The target is a DUF2249 domain-containing protein from unclassified Gammaproteobacteria.

Target sequence: MRAKEITLDACDLEPPEPYELATAALKNLQPGEYVRLLIPRQPRILYPWLAEHSFMATTRRINDELFEIFIWAGHDTDTGSEINHMLK

Starting antibody Fv, with heavy (HC) and light (LC) chains each numbered sequentially: VH: QVQLVQSGAEVKKPGSSVKVSCKASGGTFRNSAISWVRQAPGQGLEWMGGIVVIYGRTNYAQKFQGRVTITADESTSTAYMELSSLRSEDTAVYYCARGGQDPGSRFIFSLNVLDIWGQGTTVTVSS VL: QSALTQPASVSASPGQSITISCTGTSSDLGDGYLPSWYQQHPGKAPKLLIFDASKRPSGVSHRFSGSKSGNTASLTISGLQAEDEADYYCSSRGRAREQVFGTGTKVTVL

The two are predicted to dock like this:
């Protein structure tokens, strides 16, 4: 694994704070980087924003109050392949 | 390099309050989460609570809920912890610590991964 | 606030390896709740050694390694040196969103 993770732990935050932090980090995302977002519930407004701005995401439910959302630029296919392999 | 410098030692009477300061230098205070951890003499570490500075959002350990108030002042890059209704068992060293992960990460908030610690503030509560 | 369980003390000779256990419940060390480890020398503030169960911050020796299986985290110190004599604490934030520290382990280098 050669892509660089930006970890955002939003479990102490309330909407729309996780959305604001995630979008700020993604606007500055560099090639070979991805965001791992930790959040107590799935963020409804983030997913449409990701699609609109050509980001890909994979969500894992860890338990009933903890989700992991892996987010990368859609055109960064090497990073996407590494994430998909890591999650298998 | 990020440093956290705390206010000096305090001697307090039971029933009073104490307010400890934690001044950050280096890095970006606004993008920080600051936790407070205490350690009574000869005892282990005990998390009291913390604050996500950018939003002023606090989380307190249930044991201290109602007695602890944690605040931050972005203009002075200083976090504060105030503990009220002091008892002798509150005698401890009080640490502030910045949440974060390994250098090289750009946008990380964490109340539970404490990578930079202040020097500690001794608070003694005695009659 | 419950504490994570650690052995009170562990000792070994220089050059040996030791492992410190940290046991909690599924609510504090279950799936998704990744522990950290801290080293504390007498009179000093704690120092982060391990985060996310197994990751080392820059500047921490690779003699320190961490792992987690079930509700138990482990810290291994290989090639034990005199300066490793200190107190060691695990920590985790679980379902309650409160950080909980372990009971602490005193490491003695013989």

All structures and outcomes here come from computation, not experiment.

## Trial 1

What is the expected binding outcome of HC Ile108Val with LC Arg93Lys? Ile108 grazes target Thr7 and Leu8, while Arg93 forms salt bridges with target Asp9 and Asp12.

Predicted binding is about unchanged, so the starting design stays. Val108 still brushes Thr7, and Lys93 keeps the salt bridges, suggesting that either positive side chain suits these aspartates.

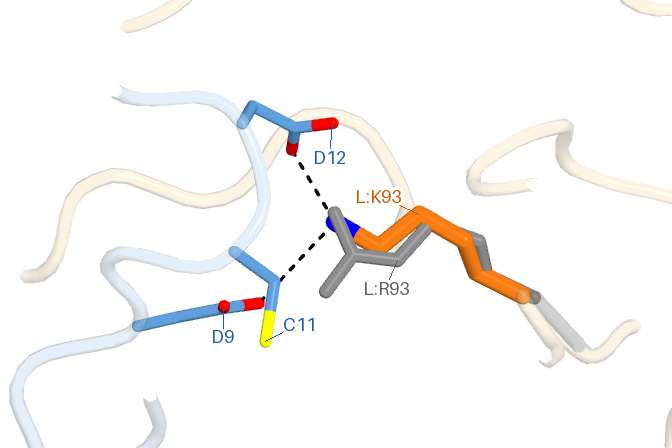
LC Arg93Lys beside target Asp9, Cys11 and Asp12, with the old side chain gray, the new one orange and target residues blue. The close-ups each come from a single predicted structure, whose polar contacts are dashed; the description keeps to bonds found in a majority of the models.

## Trial 2

Can I order HC Tyr55Arg with LC Arg93Phe without worrying about a predicted loss of binding? Tyr55 rests against target Glu17 and Leu21 and hydrogen-bonds to Glu20. Arg93 pairs with the target aspartates.

No, predicted binding drops sharply. The variant cannot be placed reliably, so its contacts are unknown. Phenylalanine cannot form salt bridges, which may contribute.

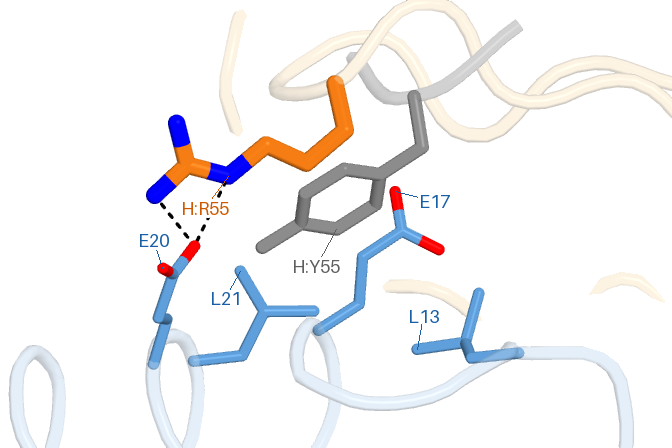
HC Tyr55Arg near target Leu13, Glu17, Glu20 and Leu21.

## Trial 3

Is a variant with HC Tyr55Pro, Arg106Ile and Phe109Ile plus LC Lys55Ile worth synthesizing, judging by predicted binding? Tyr55 meets the target helix, and Phe109 touches its Leu21. Arg106 bonds to target Glu33 and the Asn28 backbone, and Lys55 pairs with target Glu5.

No, it is expected to bind far worse. No dependable pose emerges. Removing so many polar partners could be the cause, but no swap can be singled out.

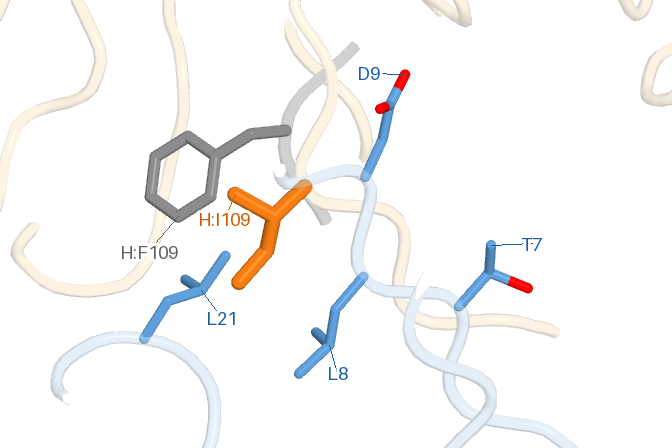
HC Phe109Ile near target Thr7, Leu8, Asp9 and Leu21.

## Trial 4

What verdict would you give HC Arg57Tyr and Asn112Leu with LC Tyr33Arg and Arg95Leu? Arg57 lies along target Leu13 and Glu14 and pairs with Glu17, while Asn112 skims target Asp9. Tyr33 contacts target Asn63 and Leu66, and Arg95 pairs with target Asp64 and Glu65.

Unfavourable: computed binding falls steeply, and the pose is uncertain. Losing arginines that face acidic patches is a plausible reason.

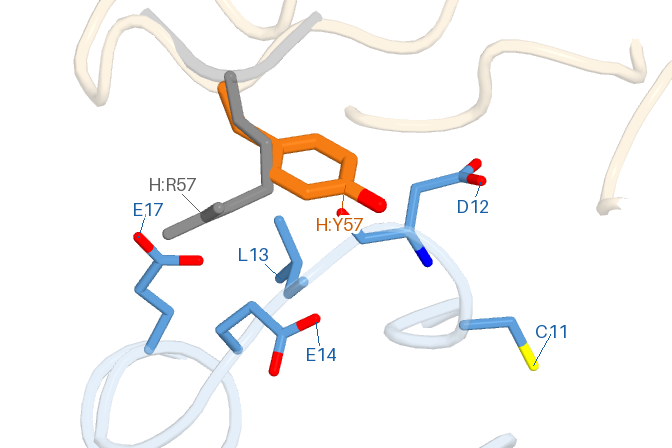
HC Arg57Tyr, laid onto the earlier pose, near target Leu13, Glu14 and Glu17.

## Trial 5

Suppose HC Ser105His and Arg106Lys were introduced. What would happen to binding? In this CDR-H3 loop, Ser105 only brushes target Glu5, while Arg106 reaches target Asn28 and Glu33.

It is predicted to improve, and this becomes the best design so far. His105 hydrogen-bonds to target Glu5 and Thr7. The HC Lys106 backbone bonds to the backbones of those same residues, and HC Ile108 gains a backbone bond to Thr7 and contact with Ile6. Pairing the loop with the target strand seems to outweigh lost contacts with target Asp12, Leu13 and Ala25.

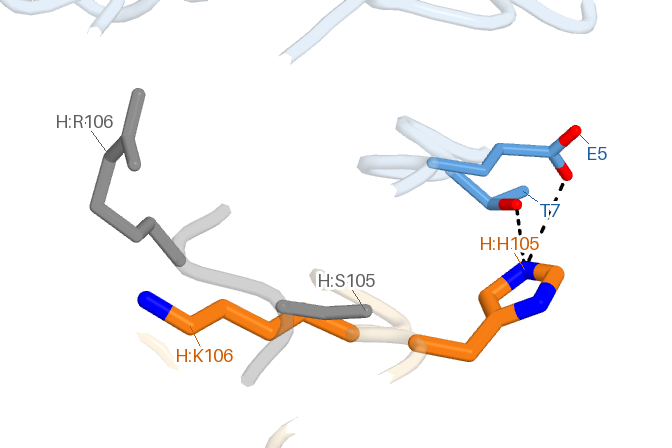
HC Ser105His and Arg106Lys beside target Glu5 and Thr7, with the old binder laid onto the new pose.

## Trial 6

Thinking about HC Arg57Leu and Phe109Pro: worth it? Arg57 now pairs with target Glu14 and Glu17, and Phe109 sits against target Leu8 and Leu21.

Probably not, as binding is predicted to fall a long way. The model finds no trustworthy pose. Leucine lacks the charge for those glutamates, and proline may distort the loop beside its strand pairing.

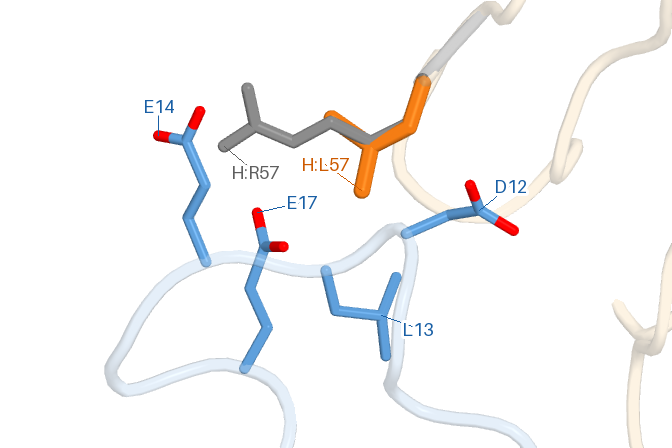
HC Arg57Leu, laid onto the earlier pose, near target Leu13, Glu14 and Glu17.

## Trial 7

What should we expect from HC Asn31Leu, Gly104Asn and Asp115Glu with LC Lys55Arg? Asn31 and Asp115 make no lasting target contact. Gly104 grazes target Lys4 and Glu5, and Lys55 now only skims Glu5.

Modelled binding improves, and all four swaps carry forward. Arg55 forms a salt bridge with Glu5, while the HC positions engage much as before. Arginine's longer reach may explain the gain, though it is not tested alone.

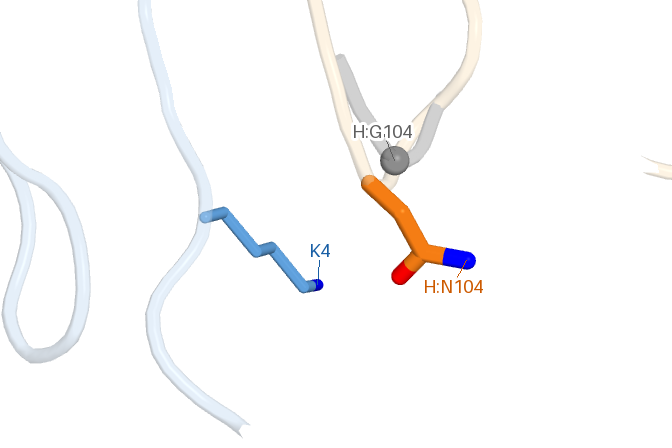
HC Gly104Asn beside target Lys4.

## Trial 8

Can I order HC Tyr55Asp with LC Tyr33Phe and expect binding to hold? Tyr55 contacts target Glu17, Glu20 and Leu21. Tyr33 hydrogen-bonds to target Asn63 and leans on Leu66.

No, computed binding drops a great deal. Asp55 puts a negative charge beside Glu17, Phe33 loses steady contact, and LC Arg95 loses its salt bridges to target Asp64 and Glu65. Repulsion probably compounds the missing polar bonds.

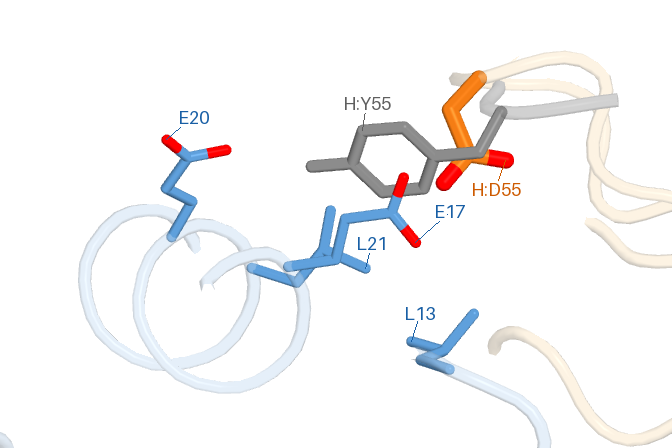
HC Tyr55Asp near target Leu13, Glu17, Glu20 and Leu21.

## Trial 9

Is HC Phe107Tyr with LC Arg93His worth making if my goal is a predicted gain in binding? Phe107 lies against target Thr7, and Arg93 pairs with target Asp9 and Asp12.

No, it is predicted to bind much worse. The pose shifts, with Tyr107 against target Ile6 and Leu8. His93 hydrogen-bonds to Asp12 but makes no salt bridge, and HC Asn59 loses its bond to Asp12. Mostly neutral histidine seems a poor substitute for a full charge.

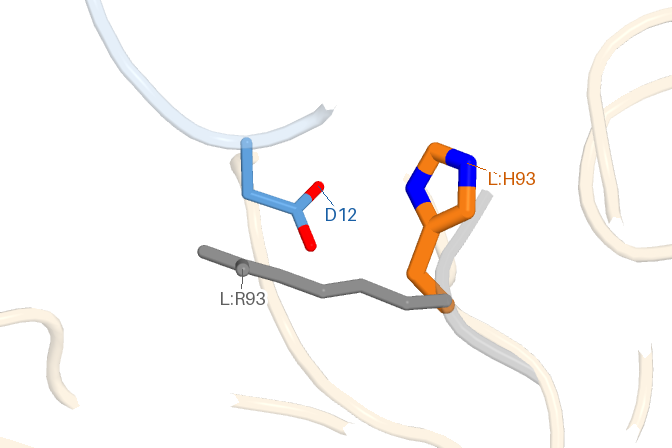
LC Arg93His beside target Asp12, with the old binder laid onto the new pose.

## Trial 10

What is your verdict on LC Leu34Ile with Arg93Met? Leu34 lightly touches target Arg36, while Arg93 holds the target aspartates.

Unfavourable: modelled binding goes down heavily. Ile34 loses contact, and Met93 merely brushes Asp12. The HC Asn59 bond to Asp12 and the HC Ile108 backbone bond to target Asp9 also disappear. Methionine is long but uncharged, again suggesting that charge matters here.

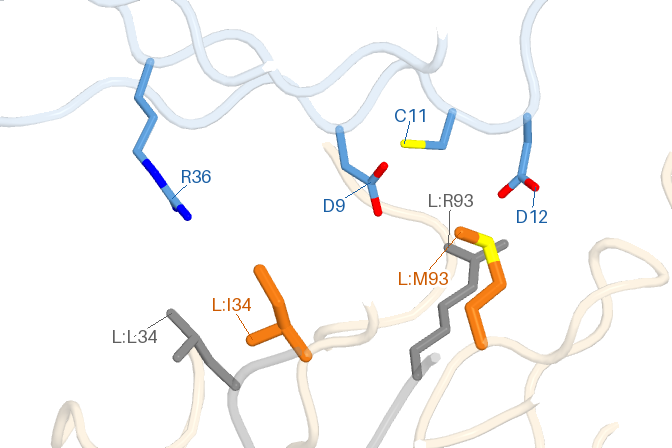
LC Arg93Met and Leu34Ile near target Asp9, Cys11, Asp12 and Arg36.

## Trial 11

Suppose HC Phe107Leu and LC Arg97Gly were introduced. How would binding respond? Phe107 rests on target Thr7, and Arg97 grazes target Cys11.

It is expected to weaken greatly. Leu107 bonds to Thr7 through its backbone but loses the packing, and Gly97 skims target Asp12. HC Lys106 loses its bond to Thr7, and HC Ile108 leaves target Ile6. The phenyl ring may help seat the loop.

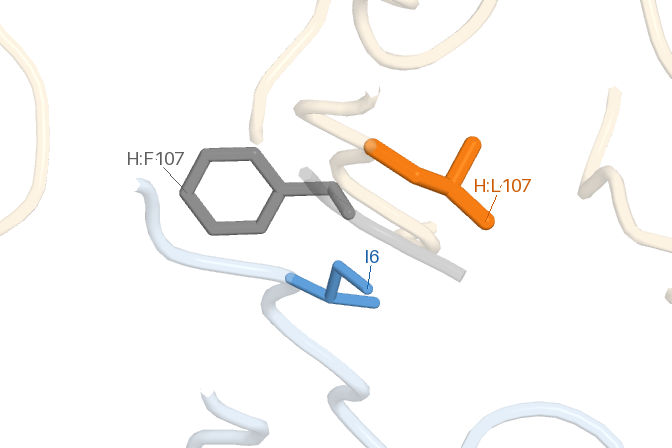
HC Phe107Leu near target Ile6, with the old binder laid onto the new pose.

## Trial 12

Thinking about HC Tyr55Arg and Lys106Ser with LC Gly32Ile and Tyr33Gln: worth it? Tyr55 meets the target helix, and Lys106 pairs with the target strand. Gly32 brushes target Ile62 and Leu66, while Tyr33 contacts target Asn63 and Leu66.

Not for binding, since little change is expected, and the best design so far stands. In a shifted pose, Arg55 pairs with target Glu20 and touches Leu21. Ser106 keeps the backbone bonds, which need no particular side chain. Ile32 meets target Glu65, while Gln33 disengages. Gains and losses apparently balance, so Tyr55Arg need not have caused trial 2's predicted drop.

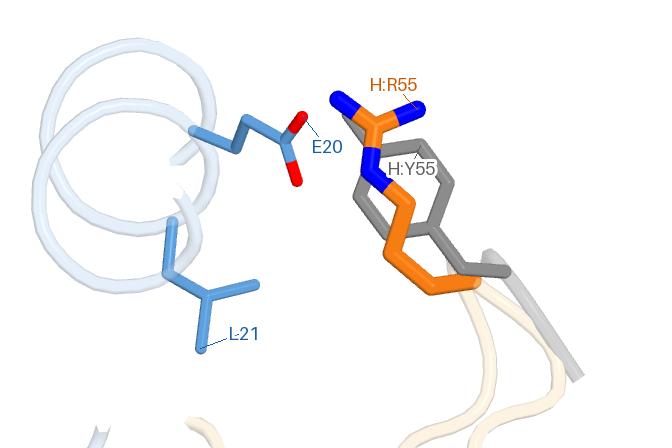
HC Tyr55Arg beside target Glu20 and Leu21, with the old binder laid onto the new pose.

## Trial 13

What binding outcome is expected for HC Tyr55Phe with Phe107Leu? Tyr55 offers its hydroxyl to target Glu20, and Phe107 covers target Thr7.

Predicted binding is much diminished. Phe55 nestles against target Leu13, Glu17 and Leu21 but cannot hydrogen-bond to Glu20. Leu107 still touches Thr7, while contacts with target Leu8, Asp64 and Leu66 are lost elsewhere. The missing hydroxyl may matter, though Phe107Leu also features in trial 11's predicted loss.

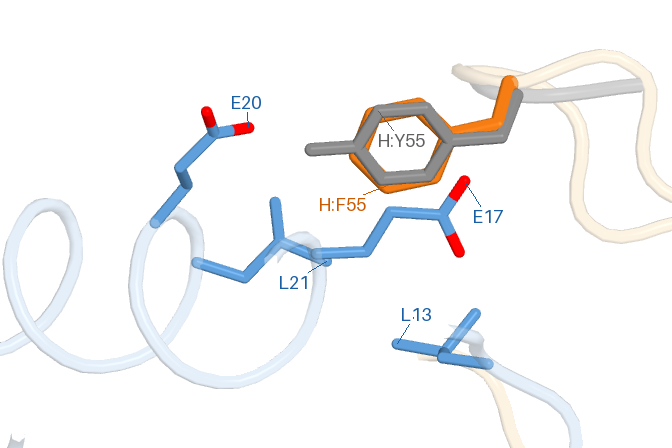
HC Tyr55Phe near target Leu13, Glu17, Glu20 and Leu21.

## Trial 14

Can I order HC Phe109Gly with LC Leu29Ile and expect to keep binding? Phe109 presses against target Leu8 and Leu21, while Leu29 makes no stable target contact.

Yes, binding is predicted to improve greatly, making this the best design so far. Gly109 only grazes target Asp9, and Ile29 stays clear of the target. A backbone hydrogen bond links LC Asp31 to target Asn63, replacing the bond from LC Tyr33. These contacts do not explain so large a gain. Glycine might let the loop settle in a way that phenylalanine, isoleucine and proline do not.

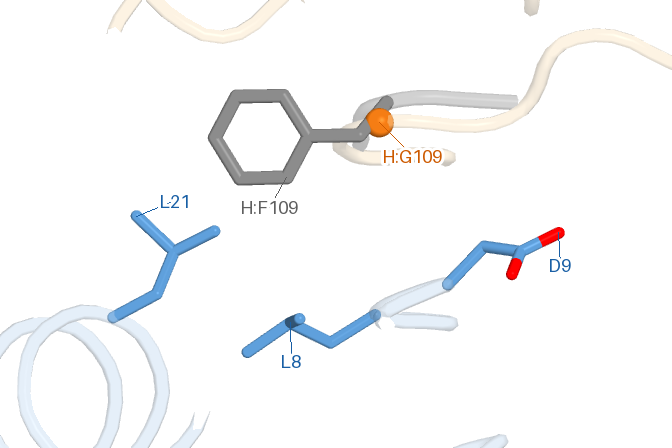
HC Phe109Gly near target Leu8, Asp9 and Leu21.

## Trial 15

Is HC His105Arg and Ile108Arg with LC Arg55Lys and Arg95Tyr worth synthesizing, going by computed binding? Ile108 now nestles among target Ile6, Leu8 and Leu21, with backbone bonds to Thr7 and Asp9. His105 grazes target Glu5, Arg55 pairs with it, and Arg95 skims target Asn63 through Glu65.

No, it is predicted to bind far worse. Lys55 keeps its salt bridge, but Arg105 and Tyr95 disengage and Arg108 retains only glancing contact. HC Asn104 and Lys106 lose their backbone bonds to Glu5. A charge at this hydrophobic patch likely unsettles the strand pairing.

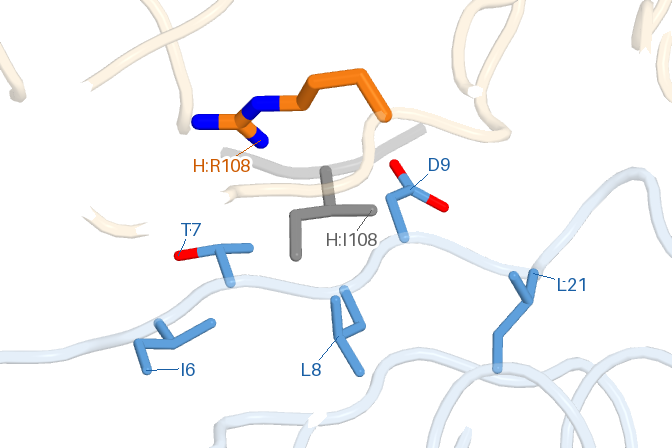
HC Ile108Arg near target Ile6, Thr7, Leu8, Asp9 and Leu21.

## Trial 16

How would you judge HC Asn59Gln, Ile108Val and Ser110Leu with LC Arg97Asn? Asn59 hydrogen-bonds to target Asp12, Ile108 fills the hydrophobic patch, and Ser110 brushes target Asp9. Arg97 touches target Cys11 and bonds to its backbone.

Unfavourable: predicted binding falls sharply, with no reliable pose. Valine was tolerated in trial 1, when position 108 hardly met the target. It may be too small now, or the other swaps may be responsible.

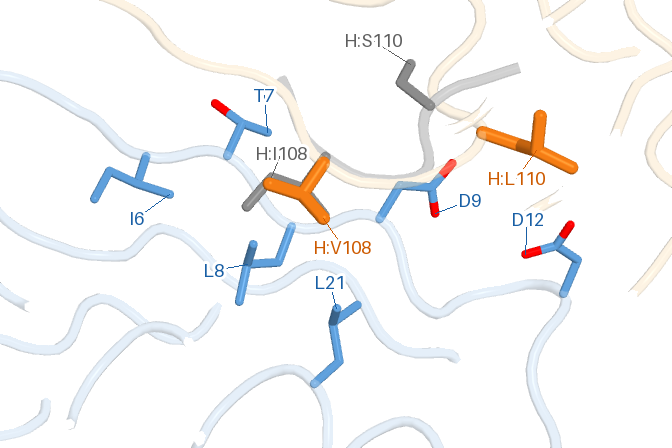
HC Ile108Val and Ser110Leu near target Ile6, Leu8, Asp9, Asp12 and Leu21.

## The overall best design

The trial 14 design is predicted to bind far better than the start, with a confidently modelled interface. It carries HC Asn31Leu, Gly104Asn, Ser105His, Arg106Lys, Phe109Gly and Asp115Glu, plus LC Leu29Ile and Lys55Arg.

Final sequence: VH: QVQLVQSGAEVKKPGSSVKVSCKASGGTFRLSAISWVRQAPGQGLEWMGGIVVIYGRTNYAQKFQGRVTITADESTSTAYMELSSLRSEDTAVYYCARGGQDPNHKFIGSLNVLEIWGQGTTVTVSS VL: QSALTQPASVSASPGQSITISCTGTSSDIGDGYLPSWYQQHPGKAPKLLIFDASRRPSGVSHRFSGSKSGNTASLTISGLQAEDEADYYCSSRGRAREQVFGTGTKVTVL

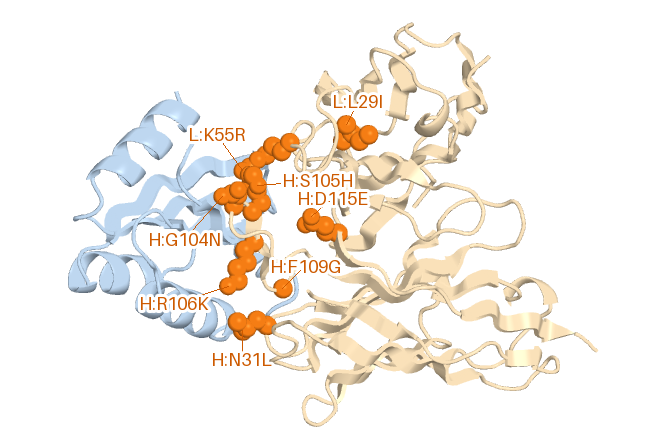
The whole final complex, with the target pale blue, the binder pale orange and side chains changed from the start as orange spheres.

## What this target wants

The predictions favor a CDR-H3 loop whose backbone, at HC 104, 106 and 108, pairs with target Glu5, Thr7 and Asp9. They favor phenylalanine at HC 107 over target Thr7, isoleucine at HC 108 against target Ile6, Leu8 and Leu21, and glycine at HC 109.

Around that loop, they favor positive side chains facing the target's acids: arginine or lysine at LC 93 for Asp9 and Asp12, arginine at HC 57 for Glu17, and arginine at LC 55 for Glu5. HC 55 seems to need both bulk and a hydrogen-bond donor for target Glu20, as tyrosine or arginine provides. HC Asn59 and LC Arg97 add bonds to target Asp12 and Cys11.

The predictions disfavor uncharged residues at LC 93 or HC 57, an acid at HC 55, a charge at HC 108 and proline at HC 109. Because every trial combines swaps, each single-position preference remains an inference.